# Nanobody edits against an SbsA Ig-like domain

The site on this target, an SbsA Ig-like domain-containing protein from Chloroflexota, is mostly polar and acidic loop, with scattered hydrophobic side chains. Such groups are comfortable in water, so a binder has to repay them for the solvent it displaces. All structures and outcomes here are computed predictions, and none comes from an assay.

Target sequence: MARNQVTPTSGLSTSENSETATFTVALATVPEFAVDVAITSLDVTEGLVRIPSGTSASSLTLSFAADISALTPQTVVVAGQSYDVGTEPAGTVYTVQVGSVSSSDTGYAAIDPDNIVATNLDFP

Starting nanobody: EVQLQASGGGFVQPGGSLRLSCAASGYDLEYMSVGWFRQAPGKEREFVSAIGNVLGETTYYADSVKGRFTISRDNSKNTVYLQMNSLRAEDTATYYCAPISQRYLGYENVRVKYWGQGTQVTVSS

Predicted structure:
């Protein structure tokens, strides 16, 4: 069954002091065609996304080949931002969206996005 | 840091209209909550309006502009607009737009760390 395997989807903690969290994305099956999965921060004032060795941005694309390597998890780093300097003792909850999916594999092209819940702590 | 650019200001008579534009290079505004703010000389910057992101494009307005100003988003142009109608002398200010945290959507006491350039709106006879 075509689906993204995203781990974890909650409990991620980042901070305004540039502390990061990670999650992984893999495909649950080997696709018939290459699959591109968009990763998008839905609150760029609280968090950005990157690959481990990359530059943080509002979005990125993970590419999965049409072979068994698609089952190997790829890591996404969620980097907390200090854009809003208010004090929030419990932190600010925000969403990172996994999907939309772009592929000639009709099973993967039809899957709905997953949402990742993160909290950005207001911490010096 | 994300900075948004406001434009479209000008000189207008009372009762007139202007439409301001808010744009960003390299960022997709569909995924941002965006706020409009203004600052008159000698006054603190104040909230004017906000629009939510793709999760909920709910709009919000300060009481002083409700019914006269309309915020909107055109994703095909990657632009957020502020349509200002029935302008008054007290609307004279430099107008700014900025990304805001979803946490503060619907609140007028929003803090913004980094401001882009604003656009001057002058309402006078």
């Amino acid at each position: 069954m075509a689906r993204n395997q995203v781990t974890p989807t909650s409990g991620l903690s980042t901070s305004e002091n540039s502390e990061t969290a990670t999650f992984t994305v893999a495909l649950a099956t080997v696709p018939e065609f290459a699959v591109d999965v968009a990763i998008t921060s839905l609150d760029v004032t609280e968090g950005l996304v990157r690959i481990p060795s990359g530059t943080s941005a509002s979005s990125l694309t993970l590419s999965f080949a049409a072979d068994i390597s698609a089952l190997t998890p790829q890591t996404v780093v969620v980097a907390g931002q200090s854009y809003d300097v208010g004090t929030e003792p419990a932190g600010t909850v925000y969403t990172v969206q996994v999907g939309s999916v772009s592929s000639s594999d009709t099973g993967y092209a039809a899957i709905d996005p997953d949402n990742i819940v993160a909290t950005n702590l207001d911490f010096p | 840091e994300v900075q948004l650019q406001a434009s479209g200001g000008g000189f207008v008579q009372p009762g007139g209209s202007l439409r301001l534009s808010c744009a960003a290079s390299g960022y997709d505004l569909e995924y941002m909550s965006v706020g409009w703010f203004r600052q008159a000389p000698g006054k603190e910057r104040e909230f004017v309006s906000a629009i939510g992101n793709v999760l909920g494009e709910t709009t919000y307005y300060a009481d002083s502009v409700k019914g006269r100003f309309t915020i909107s988003r055109d994703n095909s142009k990657n632009t957020v607009y502020l349509q200002m109608n029935s302008l008054r002398a007290e609307d004279t200010a430099t107008y700014y737009c900025a990304p805001i945290s979803q946490r503060y959507l619907g609140y007028e006491n929003v803090r913004v760390k980094y401001w882009g350039q604003g656009t001057q709106v002058t309402v006078s006879s």

Numbering is sequential along each chain, with no antibody scheme. Every edit is to the binder, and each candidate is built on and compared with the parent, the best design so far. The starting nanobody has no reliable modelled pose.

## Y27->N, S101->K, V112->L

Y27->N, S101->K and V112->L together are predicted to boost binding. A defined pose appears, with CDR1's N27 hydrogen bonding to the backbone of target S58. In CDR3, K101 forms salt bridges with target E16 and E46, while L112 grazes target Y83, D84 and V85. A cation between carboxylates is a plausible anchor, though no edit is tested alone. This candidate becomes the parent.

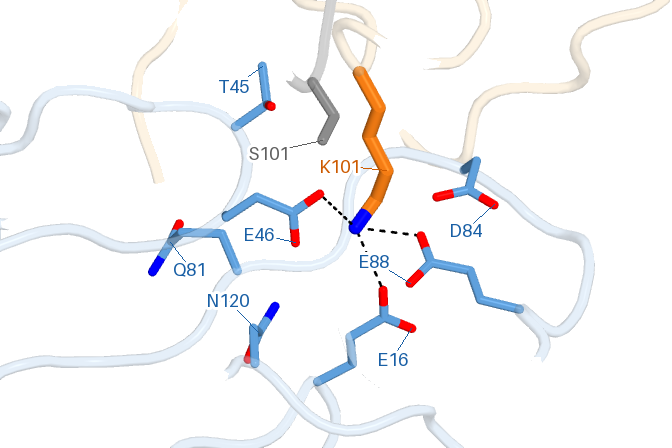
S101->K near target E16, E46 and D84, with the old side chain gray, the new one orange and target residues blue. Each close-up shows one of several predicted models, with close polar atoms joined by dashes; only those that persist from model to model count as bonds in the text.

## P99->I, R103->L, K113->H

With P99->I, R103->L and K113->H in CDR3, the modelled interaction gets much weaker, and the pose becomes uncertain. In the parent, P99 rests on target Y83, R103 hydrogen bonds to target T92, and K113 lies along target S82 to V85. Losing two cations and proline's rigidity may both matter.

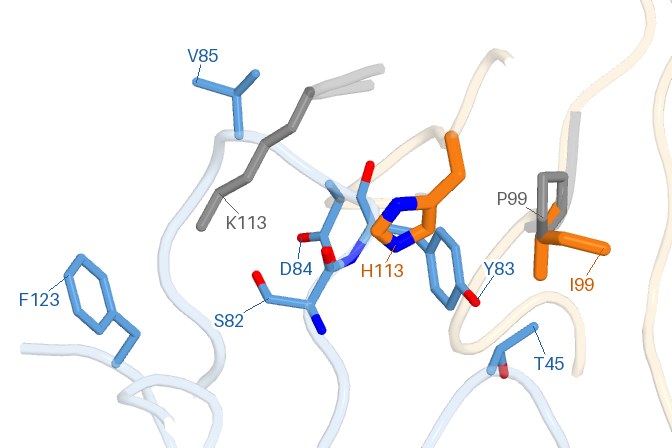
K113->H and P99->I laid onto the parent's pose, near target S82, Y83 and D84.

## G26->S, N27->L, Y31->V, Y114->E

G26->S, N27->L, Y31->V and Y114->E are predicted to diminish binding, leaving no dependable pose. Leucine's side chain cannot repeat N27's hydrogen bond to target S58, and valine offers less surface than Y31 lays against target T40 and L42. G26 and Y114 contribute little contact, although E114 brings negative charge toward an acidic site.

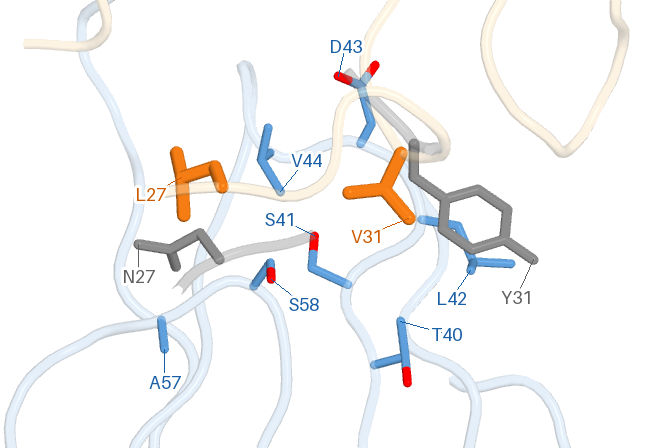
Y31->V and N27->L, with target T40, L42, V44 and S58.

## I100->L, Y104->N, R111->K

After I100->L, Y104->N and R111->K in CDR3, the modelled interaction gets stronger. N104 hydrogen bonds to target D84, where tyrosine only packed. K111 keeps the backbone pairing with target V85 and now packs against it, while position 100 still just brushes target T45. Elsewhere, binder R103 gains a salt bridge with target D84, and binder E1 bonds to target Q81. The parent takes all three edits.

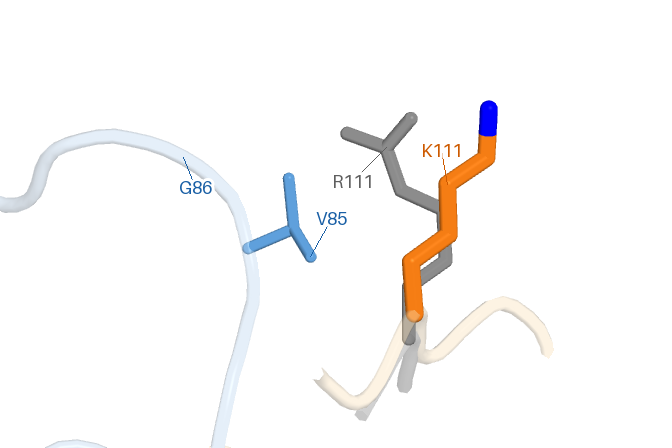
R111->K beside target V85 and G86.

## N27->Y, Y31->F, K101->S

The combination N27->Y, Y31->F and K101->S is predicted to diminish binding sharply. S101 hydrogen bonds to target T45 and D84 but cannot replace lysine's salt bridges. Y27 touches target S58 without asparagine's hydrogen bond, and F31 keeps its packing but loses the backbone pairing with target V44. New CDR2 contacts with target L42 apparently do not compensate.

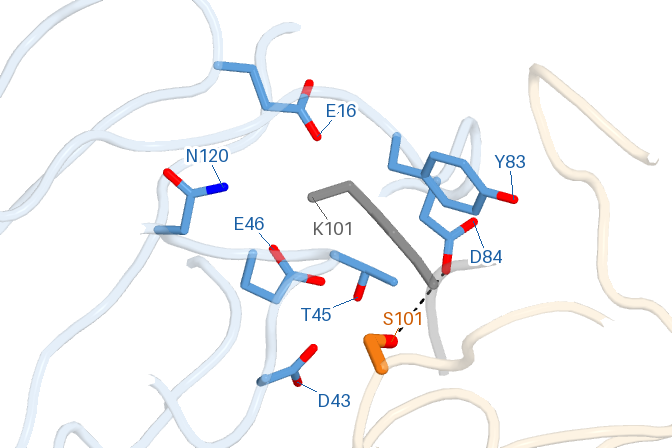
K101->S among target E16, T45, E46 and D84.

## D28->T, Y31->V, R103->V, K113->W

D28->T, Y31->V, R103->V and K113->W make the modelled interaction far weaker, with no settled pose. The parent's R103 pairs with target E16, D84, E88 and D122, which valine cannot do. Y31's ring and K113's charge also go, so the cause is unresolved. D28 bonds to target S58 through its backbone, which threonine could in principle preserve.

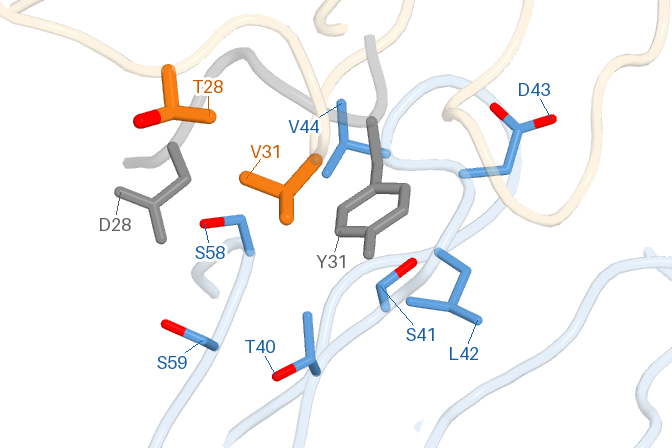
Y31->V and D28->T, with target T40, L42, V44 and S58.

## N27->Q, K101->H, K111->R

For N27->Q, K101->H and K111->R, predicted binding drops steeply and the pose is no longer trustworthy. Histidine is shorter than lysine and mostly neutral, so it probably cannot bridge target E16 and E46. Glutamine may overreach target S58. Arginine at 111 has already paired with target V85 in an earlier parent, making it a less likely cause.

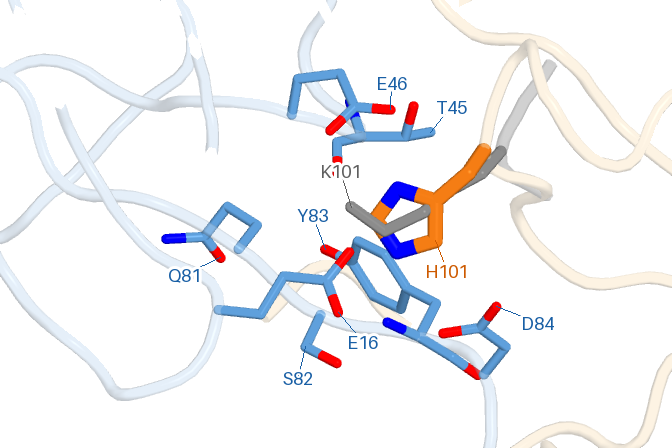
K101->H near target E16, E46 and Q81.

## N53->F, E57->G

N53->F and E57->G, both in CDR2, are predicted to boost binding. N53 only skims target L42, whereas the larger F53 packs against target D43. Position 57 has no lasting contact before or after, though removing its negative charge may ease repulsion from the target. Both edits are carried forward.

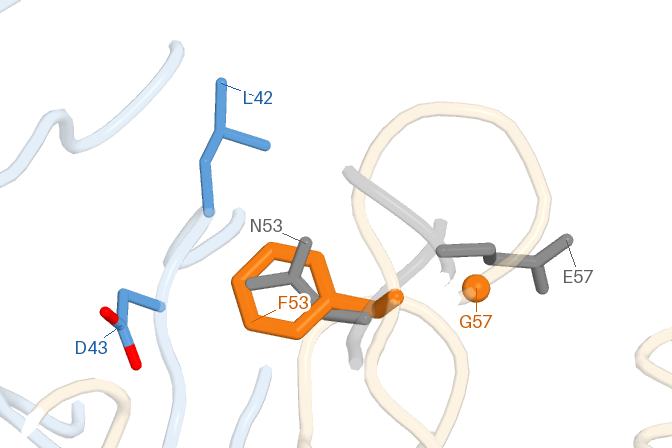
N53->F and E57->G, with target L42 and D43.

## D28->T, L55->G, Y107->N, Y114->K

With D28->T, L55->G, Y107->N and Y114->K, the modelled interaction strengthens. T28 keeps the backbone bond to target S58, and binder N27 adds another hydrogen bond there. The other new residues make no persistent contact, and binder M32 and N104 lose their links to target T45 and D84. Contacts explain little here, but a more positive net charge may help. This candidate is the new parent.

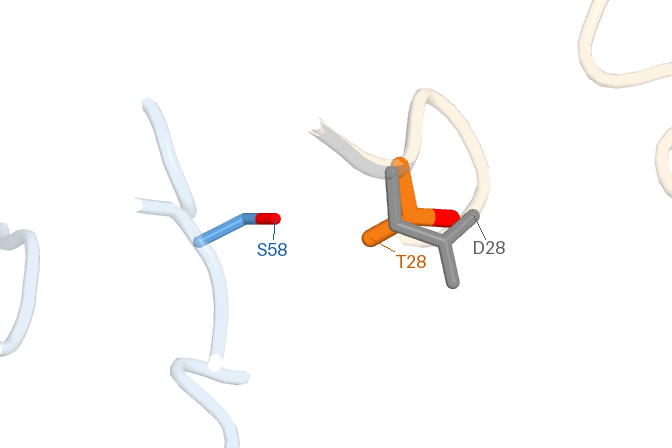
D28->T beside target S58.

## S33->D, P99->L, R103->Y, N104->R

S33->D, P99->L, R103->Y and N104->R greatly diminish predicted binding, and no clear pose remains. Tyrosine cannot make R103's salt bridges with target E16, D84 and D122, and an arginine next door does not rescue the candidate. Losing P99 against target Y83 may contribute, as may an added acid at position 33, near target T45.

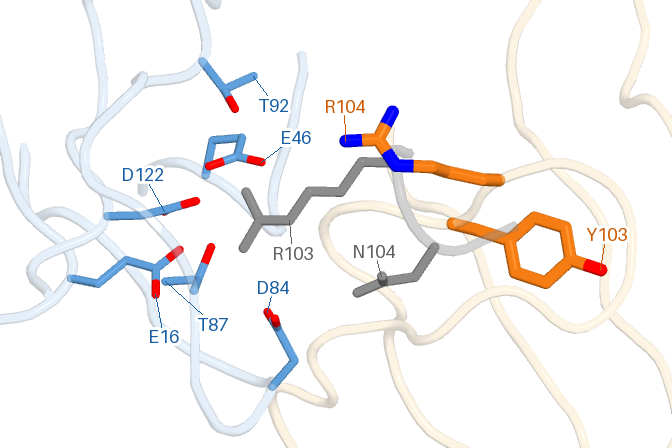
R103->Y and N104->R laid onto the parent's pose, near target E16, D84 and D122.

## F53->N, K101->R, L112->M

Under F53->N, K101->R and L112->M, the modelled interaction weakens considerably. R101 pairs with target E16, E46, D84 and D122, but lacks lysine's hydrogen bonds to the backbone of target T45 and Q81. Binder R103 also loses target E16 and D84, suggesting that the arginines compete. N53 gives up the packing on target D43, while M112 lies against target Y83 and D84.

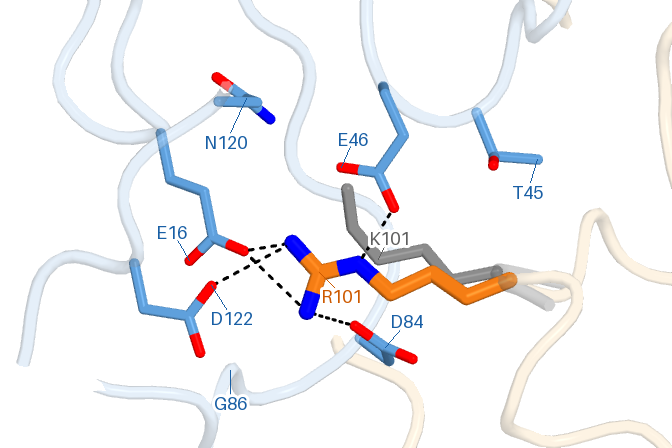
K101->R among target E16, E46, D84 and D122.

## S33->T, F53->L, K111->S

S33->T, F53->L and K111->S are predicted to diminish binding by a wide margin. Yet T33 still grazes target T45, L53 packs on target D43, and S111 pairs with target V85. Binder E1 loses its bond to target Q81, and binder K101 gains packing on target T45. These small shifts hardly explain the result, and the lost ring or charge may matter.

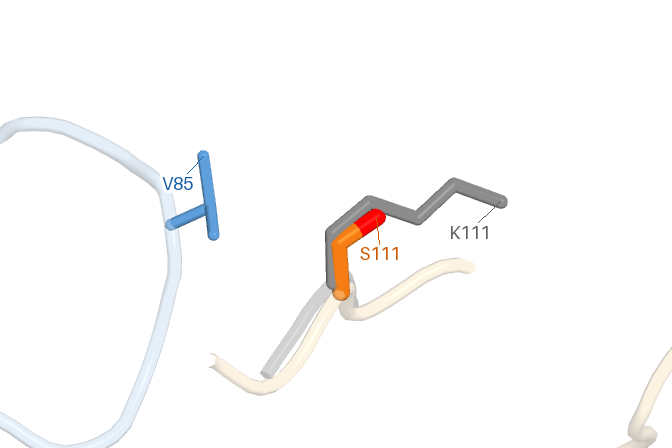
K111->S beside target V85.

## G26->Y, F53->L, L112->D

G26->Y, F53->L and L112->D leave the modelled interaction much weaker and the pose unresolved. L112 packs against target D84, so aspartate there probably meets repulsion. Tyrosine may crowd the spot where G26 brushes target S58, and the ring against target D43 is gone again.

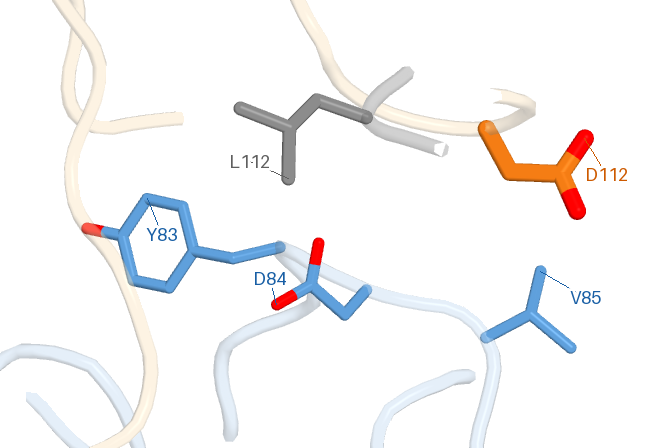
L112->D near target Y83, D84 and V85.

## N27->Y, K101->S, L112->P

With N27->Y, K101->S and L112->P, predicted binding falls a long way. S101 hydrogen bonds to target E46 and D84 but offers no charge. Y27 packs on target L48 and S58, while the hydrogen bonds from binder positions 27 and 28 to that serine disappear. P112 makes only glancing contact with target Y83 and D84.

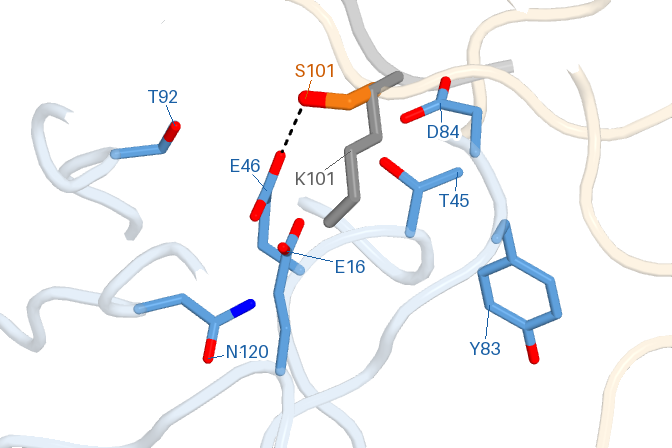
K101->S near target E16, E46 and D84.

## F53->T, K101->L, L112->W

The edits F53->T, K101->L and L112->W are predicted to diminish binding heavily, and the model finds no convincing pose. Leucine would leave target E16 and E46 without lysine's countercharge. Threonine offers target D43 less surface, and tryptophan may be too bulky beside target D84.

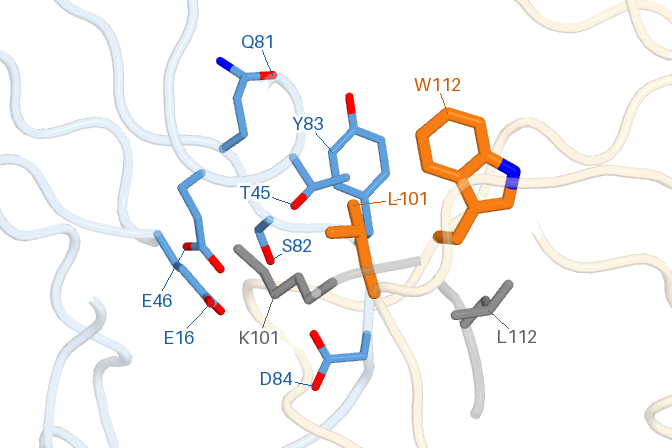
K101->L and L112->W laid onto the parent's pose, near target E16, E46 and D84.

## Y31->V, P99->M, K101->R

Following Y31->V, P99->M and K101->R, the modelled interaction is far weaker and lacks a reliable pose. The candidate gives up the tyrosine on target T40 and L42 and the proline on target Y83. Arginine preserves the charge at 101, but perhaps not lysine's fit against the target backbone.

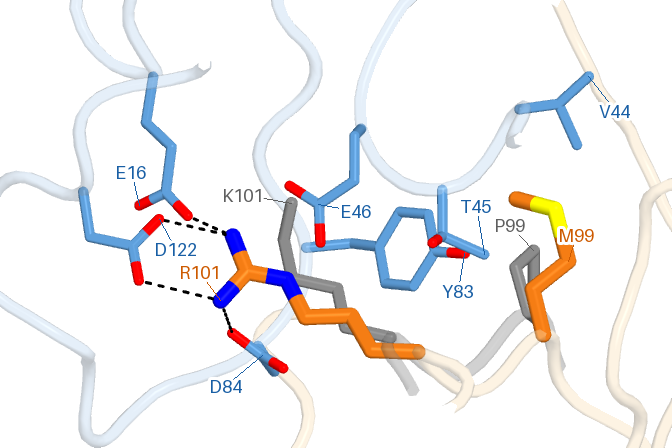
K101->R and P99->M, with target E16, E46 and Y83.

## P99->V, L100->I, L112->V

P99->V, L100->I and L112->V are predicted to diminish binding markedly, with the pose left in doubt. In the parent, these positions meet target Y83, T45 and D84, respectively. All three replacements are hydrophobic but beta-branched, which may reshape CDR3. An earlier parent tolerates I100, so suspicion falls more on the other two.

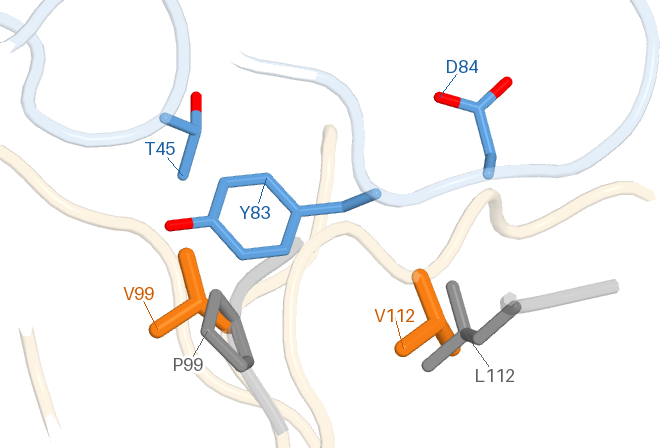
L112->V and P99->V laid onto the parent's pose, near target T45, Y83 and D84.

## What the predictions favor

The best design overall is the parent formed by D28->T, L55->G, Y107->N and Y114->K. It has a confidently modelled interface and is predicted to bind far better than the starting nanobody.

Final sequence: EVQLQASGGGFVQPGGSLRLSCAASGNTLEYMSVGWFRQAPGKEREFVSAIGFVGGGTTYYADSVKGRFTISRDNSKNTVYLQMNSLRAEDTATYYCAPLKQRNLGNENVKLKKWGQGTQVTVSS

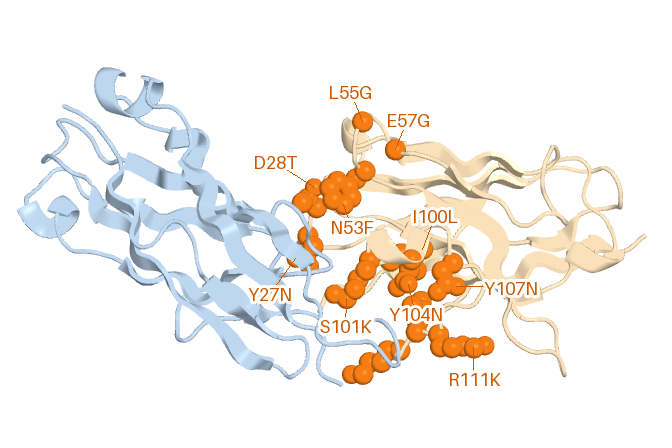
The final complex, with the target pale blue, the binder pale orange and side chains that differ from the start as orange spheres.

Because edits always come in groups, these preferences are inferences. The predictions favor two CDR3 cations: lysine at 101 for target E16, E46 and nearby backbone, and arginine at 103 for target E16, D84 and D122. Binder K111 and K113 pair backbone to backbone with target V85 and Y83, flanking L112 on target D84. Binder P99 and E1 also pack on target Y83.

In CDR1, the predictions favor a short polar side chain, N27, at target S58, supported by T28's backbone. Aromatic rings suit binder positions 31 and 53, with tyrosine against target T40 and L42 and phenylalanine against target D43.

The changes to avoid are adding acids near the site, removing the CDR3 cations, replacing P99 and shrinking either ring. Even arginine for K101 appears only in candidates with weaker predicted binding, suggesting that placement matters as well as charge.